Researcher: How does the starting nanobody sit on its target, the oligo-beta-mannoside-specific phosphotransferase enzyme IIA component from Bacillota?

Target sequence: MEGMELLNFQIISNVGDAKSFLFEALKAAREEKFKEAEKFIENADESLLKAHEIHIKLLNQETQGKPIDISLLLMHAEDQMMSTELLRDITNEMLLVHKKYSNKI

Starting nanobody: EVQLVESGGGVVQPGGSLRLSCAASGFTSSLDPMAWYRQAAGIERELIASILANRVLLYVDSVKGRFTISRDNSENTMYLQMNSLRAEDTGLYYCARIGGLLAGLIYWGQGTLVTVSS

In silico complex, binder last:
């Protein structure tokens, strides 16, 4: 499997890994395992980095005058990247909330 | 309000160096990639380098080894160190923040002119 379909599947796979790590981070934060939560966020960030590396390759193809075929798979890859980036930002905020609540007691 | 402001362009001789800066404001997420594009006369703008946070995503072959992209997220500023400049590097250099593949999801600065001539 080569070309855009492979790149889109790789984006979705790496984003899925990142999403899974982010939910593990939220669970660890609820249990006040803050070092563990931070490690899960680091792992999510590495998976997101891989997805962004692939994503920039698609953008570079467009700027070289090679149109990108719009497909349901491409749209799914884009929506998964955007939603998981938002989830990552929220996860960091929730970690701060749990740390603050823990210090009040 | 999203704003990208480039600076550091100018006239330089072949073999010289320039450092471009891009100050960004109004963004709510630090995880969107940022990039430098350039546009020579009569040519469509081209992506030349991209960075996510402090991790480089891409250098195109024509600048690899000569240009260095970097980002200071605490000051929300991106840099492009350009060394060993050549006449073909002449053009308008744009800072960009990449929110997606569609053109409407890319935010552009105004551009800064780099002229490499003897």
């Amino acid at each position: 499997m080569e070309g855009m379909e492979l790149l889109n599947f790789q984006i979705i796979s790496n984003v899925g890994d990142a999403k899974s790590f982010l939910f593990e981070a939220l669970k660890a934060a609820r249990e006040e395992k803050f070092k563990e939560a931070e490690k899960f966020i680091e792992n999510a960030d590495e998976s997101l980095l891989k997805a962004h590396e692939i994503h920039i390759k698609l953008l570079n193809q467009e700027t070289q005058g090679k149109p990108i075929d719009i497909s349901l798979l491409l749209m799914h890859a884009e929506d998964q990247m955007m939603s998981t980036e938002l989830l990552r930002d929220i996860t960091n905020e929730m970690l701060l909330v749990h740390k603050k609540y823990s210090n009040k007691i | 309000e999203v704003q990208l402001v480039e600076s550091g362009g100018g006239v330089v001789q072949p073999g010289g160096s320039l450092r471009l800066s891009c100050a960004a404001s109004g963004f709510t997420s630090s995880l969107d990639p940022m990039a430098w594009y350039r546009q020579a006369a009569g040519i469509e703008r081209e992506l030349i380098a991209s960075i996510l946070a402090n991790r480089v995503l891409l250098y195109v072959d024509s600048v690899k080894g000569r240009f260095t992209i970097s980002r200071d997220n605490s000051e929300n500023t991106m840099y492009l160190q350009m060394n060993s400049l050549r006449a073909e590097d002449t053009g308008l250099y744009y800072c960009a923040r990449i929110g997606g593949l569609l053109a409407g999801l890319i935010y552009w600065g105004q551009g800064t002119l780099v002229t490499v001539s003897s």

Modeller: All structures and binding effects here are computed, not measured. Numbering is sequential along each chain, and mutations always name nanobody residues.

The nanobody lies against a mostly helical surface. Its CDR1 and CDR2 loops cover target L49, H52 and I56, with nanobody R55 forming a salt bridge to target E46. Framework L47 meets target I56 and N60, while CDR3 reaches target L59, L74 and E78. This design is our first template, meaning the best so far.

Researcher: In CDR2, L57 rests against target L49, H52 and E53. What does L57W do?

Modeller: Predicted binding is weaker, and the mutant has no reliable placement. The indole may be too bulky for this spot on the helix.

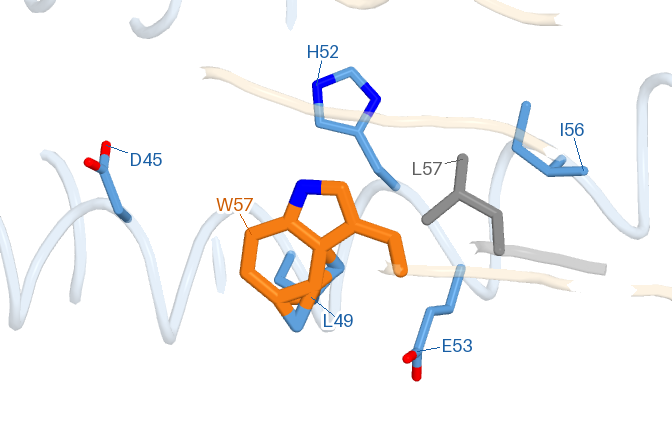
L57W near target L49, H52 and E53, with the old side chain gray, the new one orange and target residues blue. Here and below, any dashes link polar atoms that lie close in one sampled model; some don't hold up in repeat predictions, and the text doesn't count them.

Researcher: And the smaller L57T, facing those same residues?

Modeller: It too is predicted to impair binding, leaving the pose uncertain. Threonine probably lacks leucine's nonpolar reach.

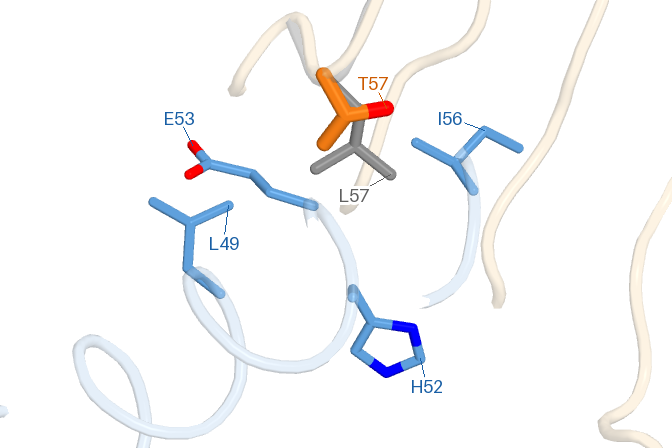
L57T laid onto the template's pose, beside target L49, H52 and E53.

Researcher: I106 in CDR3 touches target L59. What about I106W?

Modeller: The modelled interaction gets stronger, so this mutant becomes the template. Tryptophan keeps that contact, and nanobody L102 now meets target M75. The broad ring may help settle the loop against these hydrophobic residues.

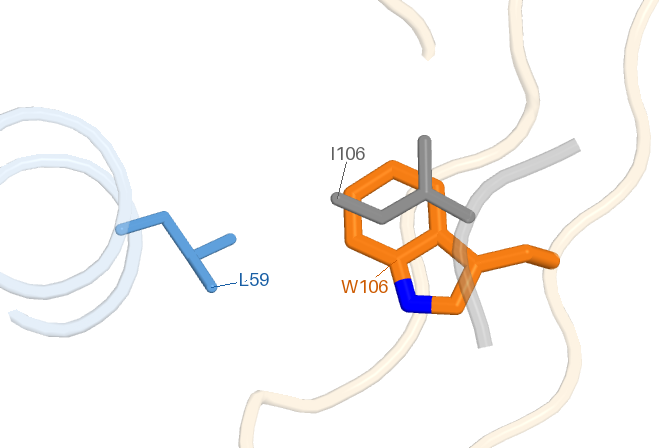
I106W beside target L59.

Researcher: S50 in CDR2 lies against target I56. How does S50T fare?

Modeller: Predicted binding is much weaker, with no dependable pose. Threonine adds only a methyl group, which suggests very little spare room here.

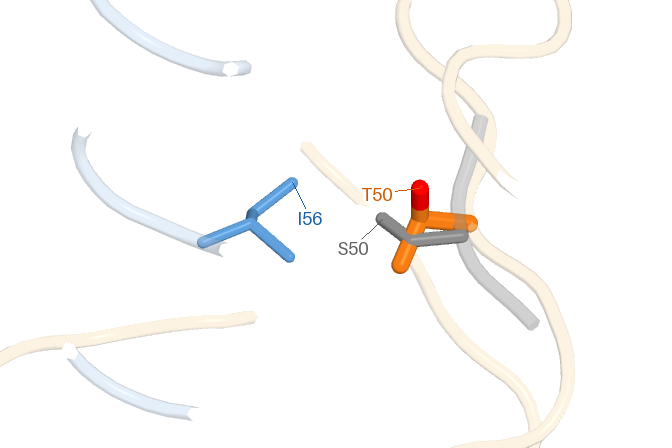
S50T next to target I56.

Researcher: What happens with L52G, where the CDR2 leucine contacts target L49 and H52?

Modeller: The modelled interaction gets far weaker, and no clear arrangement emerges. Removing the side chain entirely may leave the loop too flexible.

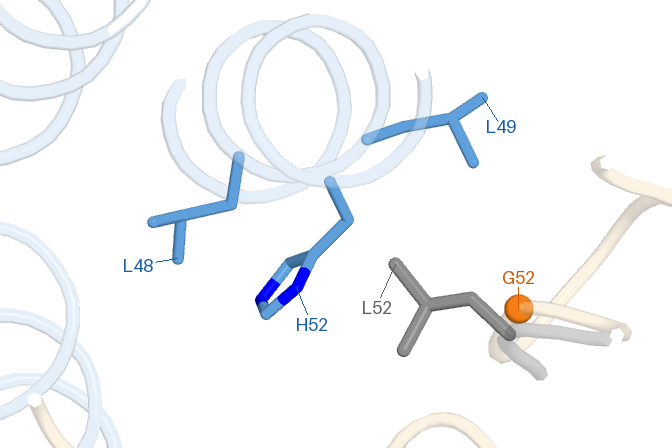
L52G overlaid on the template's pose, with target L48, L49 and H52.

Researcher: S29 in CDR1 just grazes target R88 and D89. What follows from S29E?

Modeller: It is predicted to impair binding greatly. The mutant cannot be placed reliably, but repulsion from target D89 and nearby E85 could outweigh any attraction to the arginine.

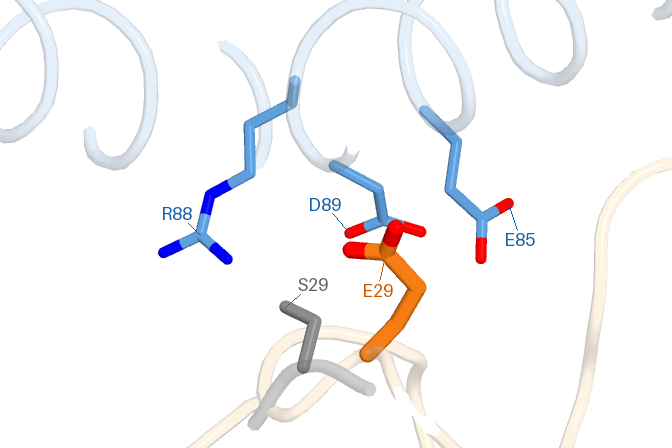
S29E laid onto the template's pose, near target E85, R88 and D89.

Researcher: S50 touches target I56, and L57 touches target H52 and E53. What about S50D/L57N?

Modeller: Predicted binding is far weaker, and the contacts are uncertain. Burying a charge against isoleucine and giving up leucine's packing could both be costly, though this mutant cannot separate them.

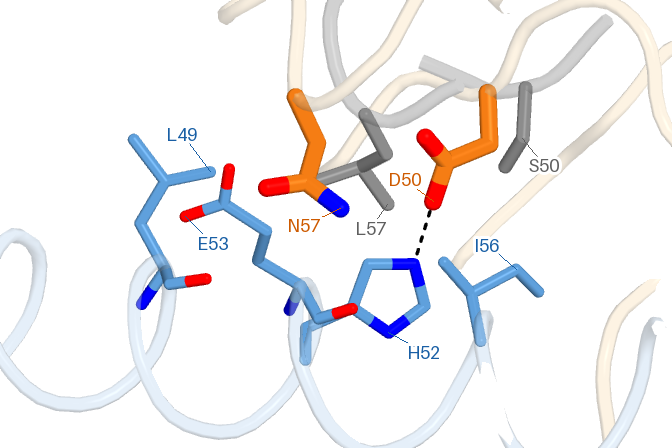
S50D/L57N with target L49, H52, E53 and I56.

Researcher: In CDR3, L101 nestles against target L59, I68 and L74, and its backbone hydrogen-bonds to target E78. What does L101P do?

Modeller: The modelled interaction gets weaker. Proline touches target H55, I68 and E78, but the hydrogen bond disappears. Its missing backbone NH and shorter reach are plausible causes.

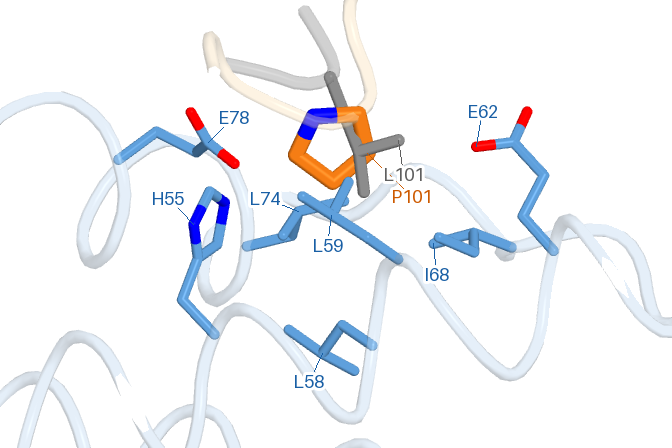
L101P among target H55, L59, I68, L74 and E78.

Researcher: S30 in CDR1 has no consistent contact, while L52 meets target L49 and H52. How does S30G/L52A fare?

Modeller: Predicted binding is stronger, and both mutations enter the template. G30 brushes target R88, A52 brushes target L49, and nanobody L31 gains packing against that same leucine. Alanine may free some space without glycine's floppiness at position 52, but either mutation could be responsible.

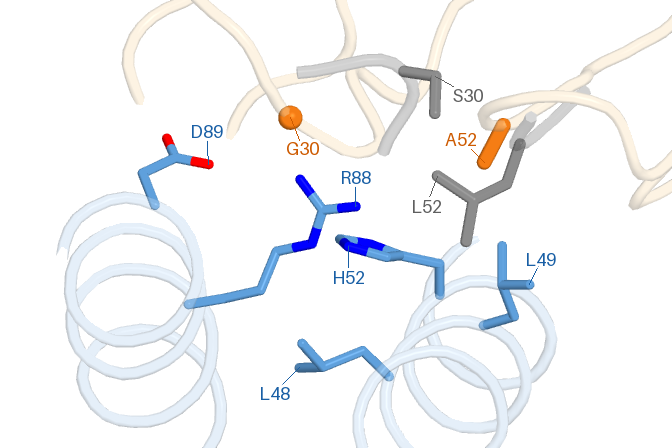
S30G/L52A with target L49, H52 and R88.

Researcher: L57 still lies against target H52 and E53. What about L57N alone?

Modeller: It is predicted to impair binding severely, and no trustworthy pose results. Asparagine is close to leucine in size, so nonpolar character seems to matter along with shape.

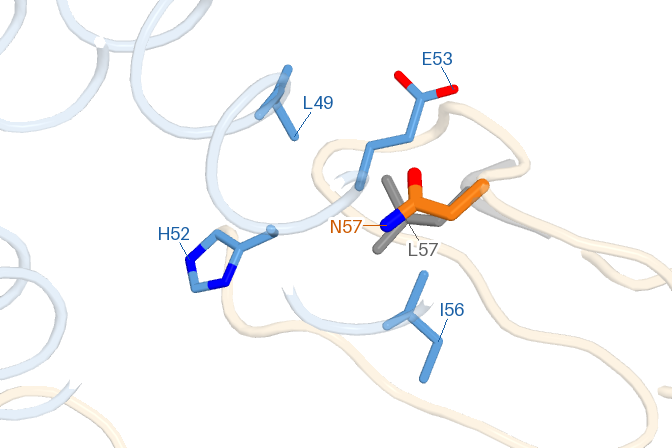
L57N overlaid on the template's pose, beside target H52 and E53.

Researcher: P33 in CDR1 contacts target H52, and L58 in CDR2 contacts target I56 and N60. What comes of P33L/L58T?

Modeller: The modelled interaction gets much weaker, with the placement unresolved. Lost proline rigidity, reduced hydrophobic cover of target I56, or both might explain it.

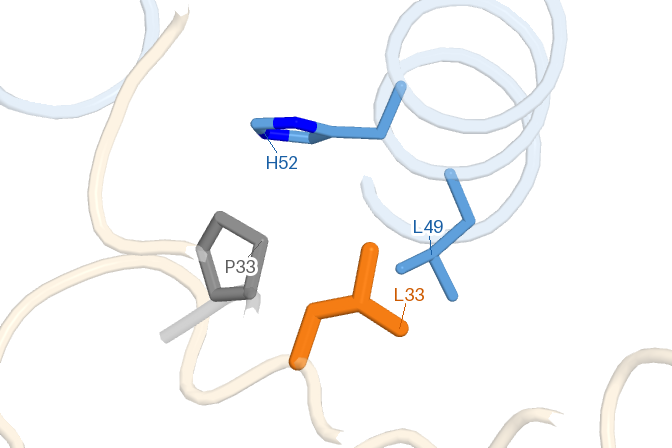
The P33L mutation near target L49 and H52.

Researcher: And P33I by itself, at that contact with target H52?

Modeller: Predicted binding is again much weaker. Isoleucine keeps the contact, but the nanobody shifts: its S50, L57 and L58 lose target I56, H52 and N60, respectively. Proline's compact ring probably lets the neighbouring CDR2 seat closely.

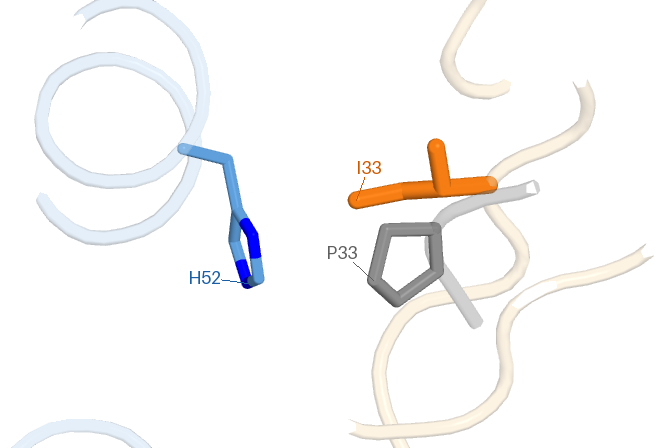
P33I beside target H52.

Researcher: What does S29Y do, given serine's slight contact with target R88 and D89?

Modeller: Predicted binding is about the same, so the template stays. Tyrosine only skims target R88, and nanobody L58 loses target N60. This peripheral site seems to accept bulk more readily than negative charge.

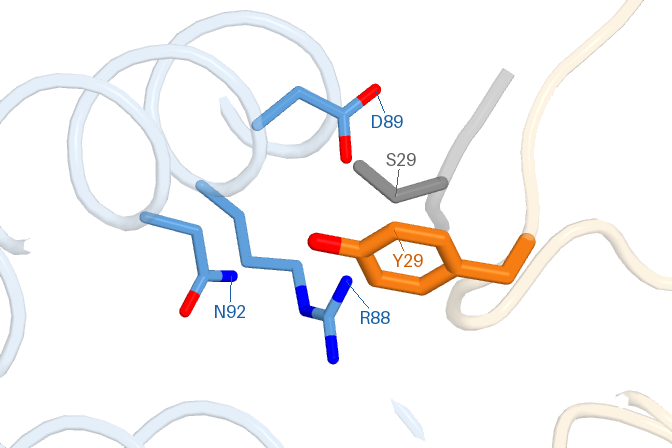
S29Y near target R88, D89 and N92.

Researcher: L101 now contacts target L59, E62 and I68, and L102 contacts target I70, L74 and M75. Both backbones hydrogen-bond to target E78. What about L101W/L102K?

Modeller: The modelled interaction gets far weaker. W101 moves to target E85, L86 and D89, hydrogen-bonding to the last, while K102 finds no stable partner. Nanobody I98 picks up target L59, but that apparently cannot replace two leucines on a hydrophobic patch. Neither mutation can be blamed individually.

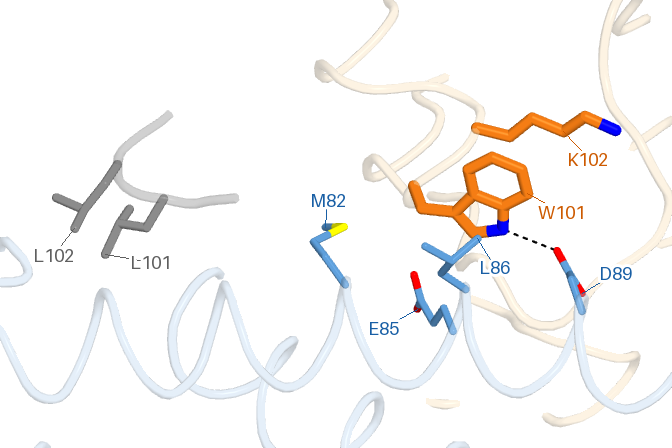
L101W/L102K with the template laid onto the new pose, near target M82, E85, L86 and D89.

Researcher: N54 in CDR2 makes no lasting contact with the target. How does N54D fare?

Modeller: It is predicted to improve binding and joins the template. Aspartate makes no lasting contact either, although nanobody T28 gains a hydrogen bond to target D89 and nanobody A103 packs against target E78. The effect seems indirect, and the contacts do not show how it arises.

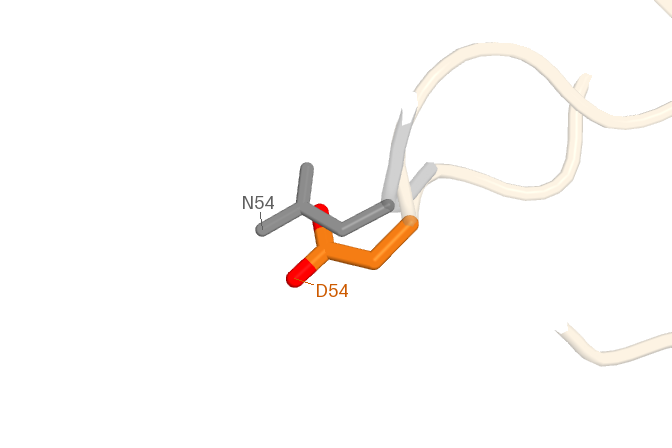
N54D, with no target residue close enough to draw.

Researcher: G30 lightly touches target R88. What happens with the reversion G30S?

Modeller: The modelled interaction is essentially unchanged, and the template keeps glycine. Serine has no steady partner, and the bond from T28 to target D89 is lost. That bond therefore looks dispensable, and L52A looks the likelier source of the earlier paired gain.

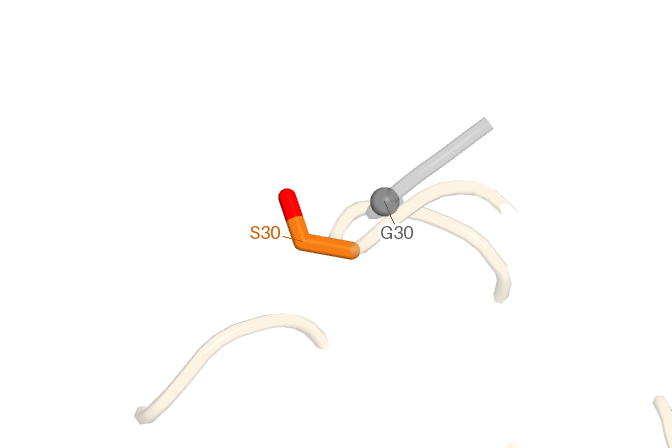
G30S, with no target residue within drawing range.

Researcher: R97 in CDR3 forms a salt bridge with target E85. What about R97Y?

Modeller: Predicted binding is much weaker. Tyrosine makes no regular contact, and nanobody D32 now sits near the similarly charged target E85. Nanobody T28, S29 and L58 also lose target D89, R88 and N60, respectively. Arginine probably both anchors this region and offsets its negative charge.

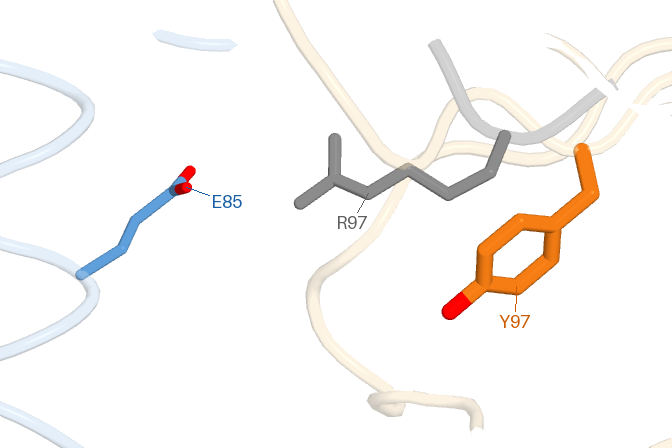
R97Y with target E85.

Researcher: In the template, D32 of CDR1 has no consistent contact. What does D32K do?

Modeller: Predicted binding holds about level, so D32 stays. Lysine forms a salt bridge with target E85, but T28 and S29 lose their hydrogen bonds to target D89 and R88. These changes may cancel, or a second positive partner may add little beside R97.

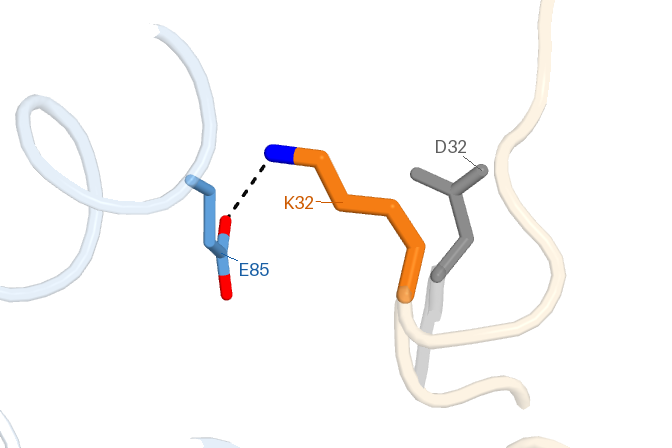
D32K with target E85.

Researcher: L57 rests on target H52 and E53, and W106 on target L59. What comes of L57K/W106Y?

Modeller: The pair is predicted to impair binding sharply, with no convincing pose. Lysine may pack poorly despite the nearby glutamate, and tyrosine offers less nonpolar surface, but their shares are unknown.

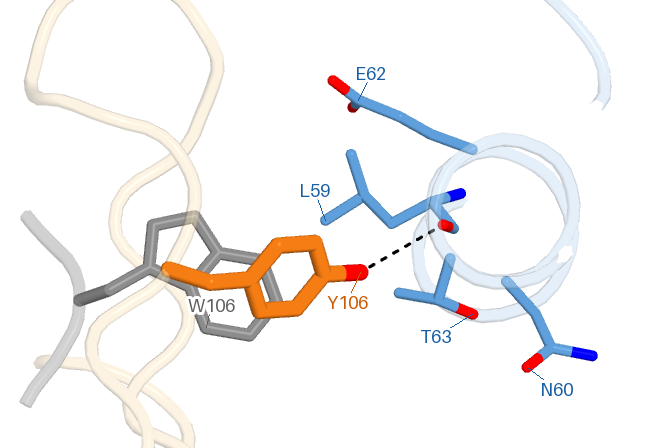
The W106Y mutation near target L59, N60, E62 and T63.

Researcher: Which design is best overall?

Modeller: The one carrying S30G/L52A/N54D/I106W. Its predicted binding is far stronger than the starting design's, with moderate confidence in the modelled interface.

Final nanobody: EVQLVESGGGVVQPGGSLRLSCAASGFTSGLDPMAWYRQAAGIERELIASIAADRVLLYVDSVKGRFTISRDNSENTMYLQMNSLRAEDTGLYYCARIGGLLAGLWYWGQGTLVTVSS

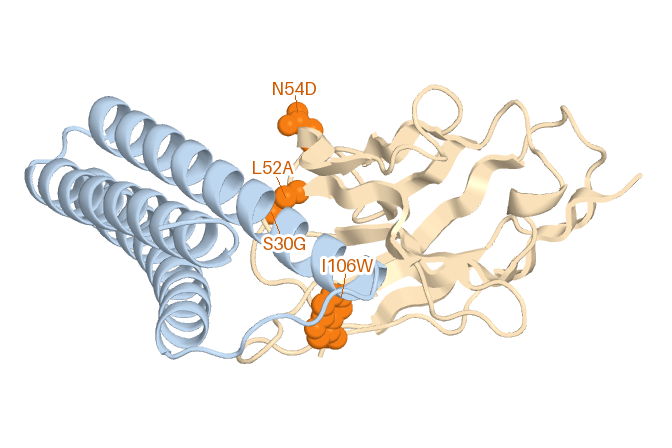
The whole final complex, with the target pale blue, the nanobody pale orange and side chains that differ from the start as orange spheres.

Researcher: What does this target want from a binder?

Modeller: The predictions favor closely fitted nonpolar contacts supported by polar anchors. In CDR3, that means leucines at 101 and 102 over target L59, I68, I70, L74 and M75, tryptophan at 106 against target L59, and a backbone at 101 to 103 free to hydrogen-bond with target E78. Nanobody R97 pairs with target E85, and R55, untested by mutation, with target E46.

Along target H52 to I56, they favor a nanobody with proline at 33, a small serine at 50 and leucine at 57, with its L31, L47 and L58 extending the packing on either side. Alanine suits nanobody position 52, and aspartate suits 54.

They argue against bulkier or polar replacements for L57, branching at 33 or 50, glycine at 52, glutamate at 29, proline at 101 and losing R97. An extra salt bridge alone does not guarantee stronger predicted binding.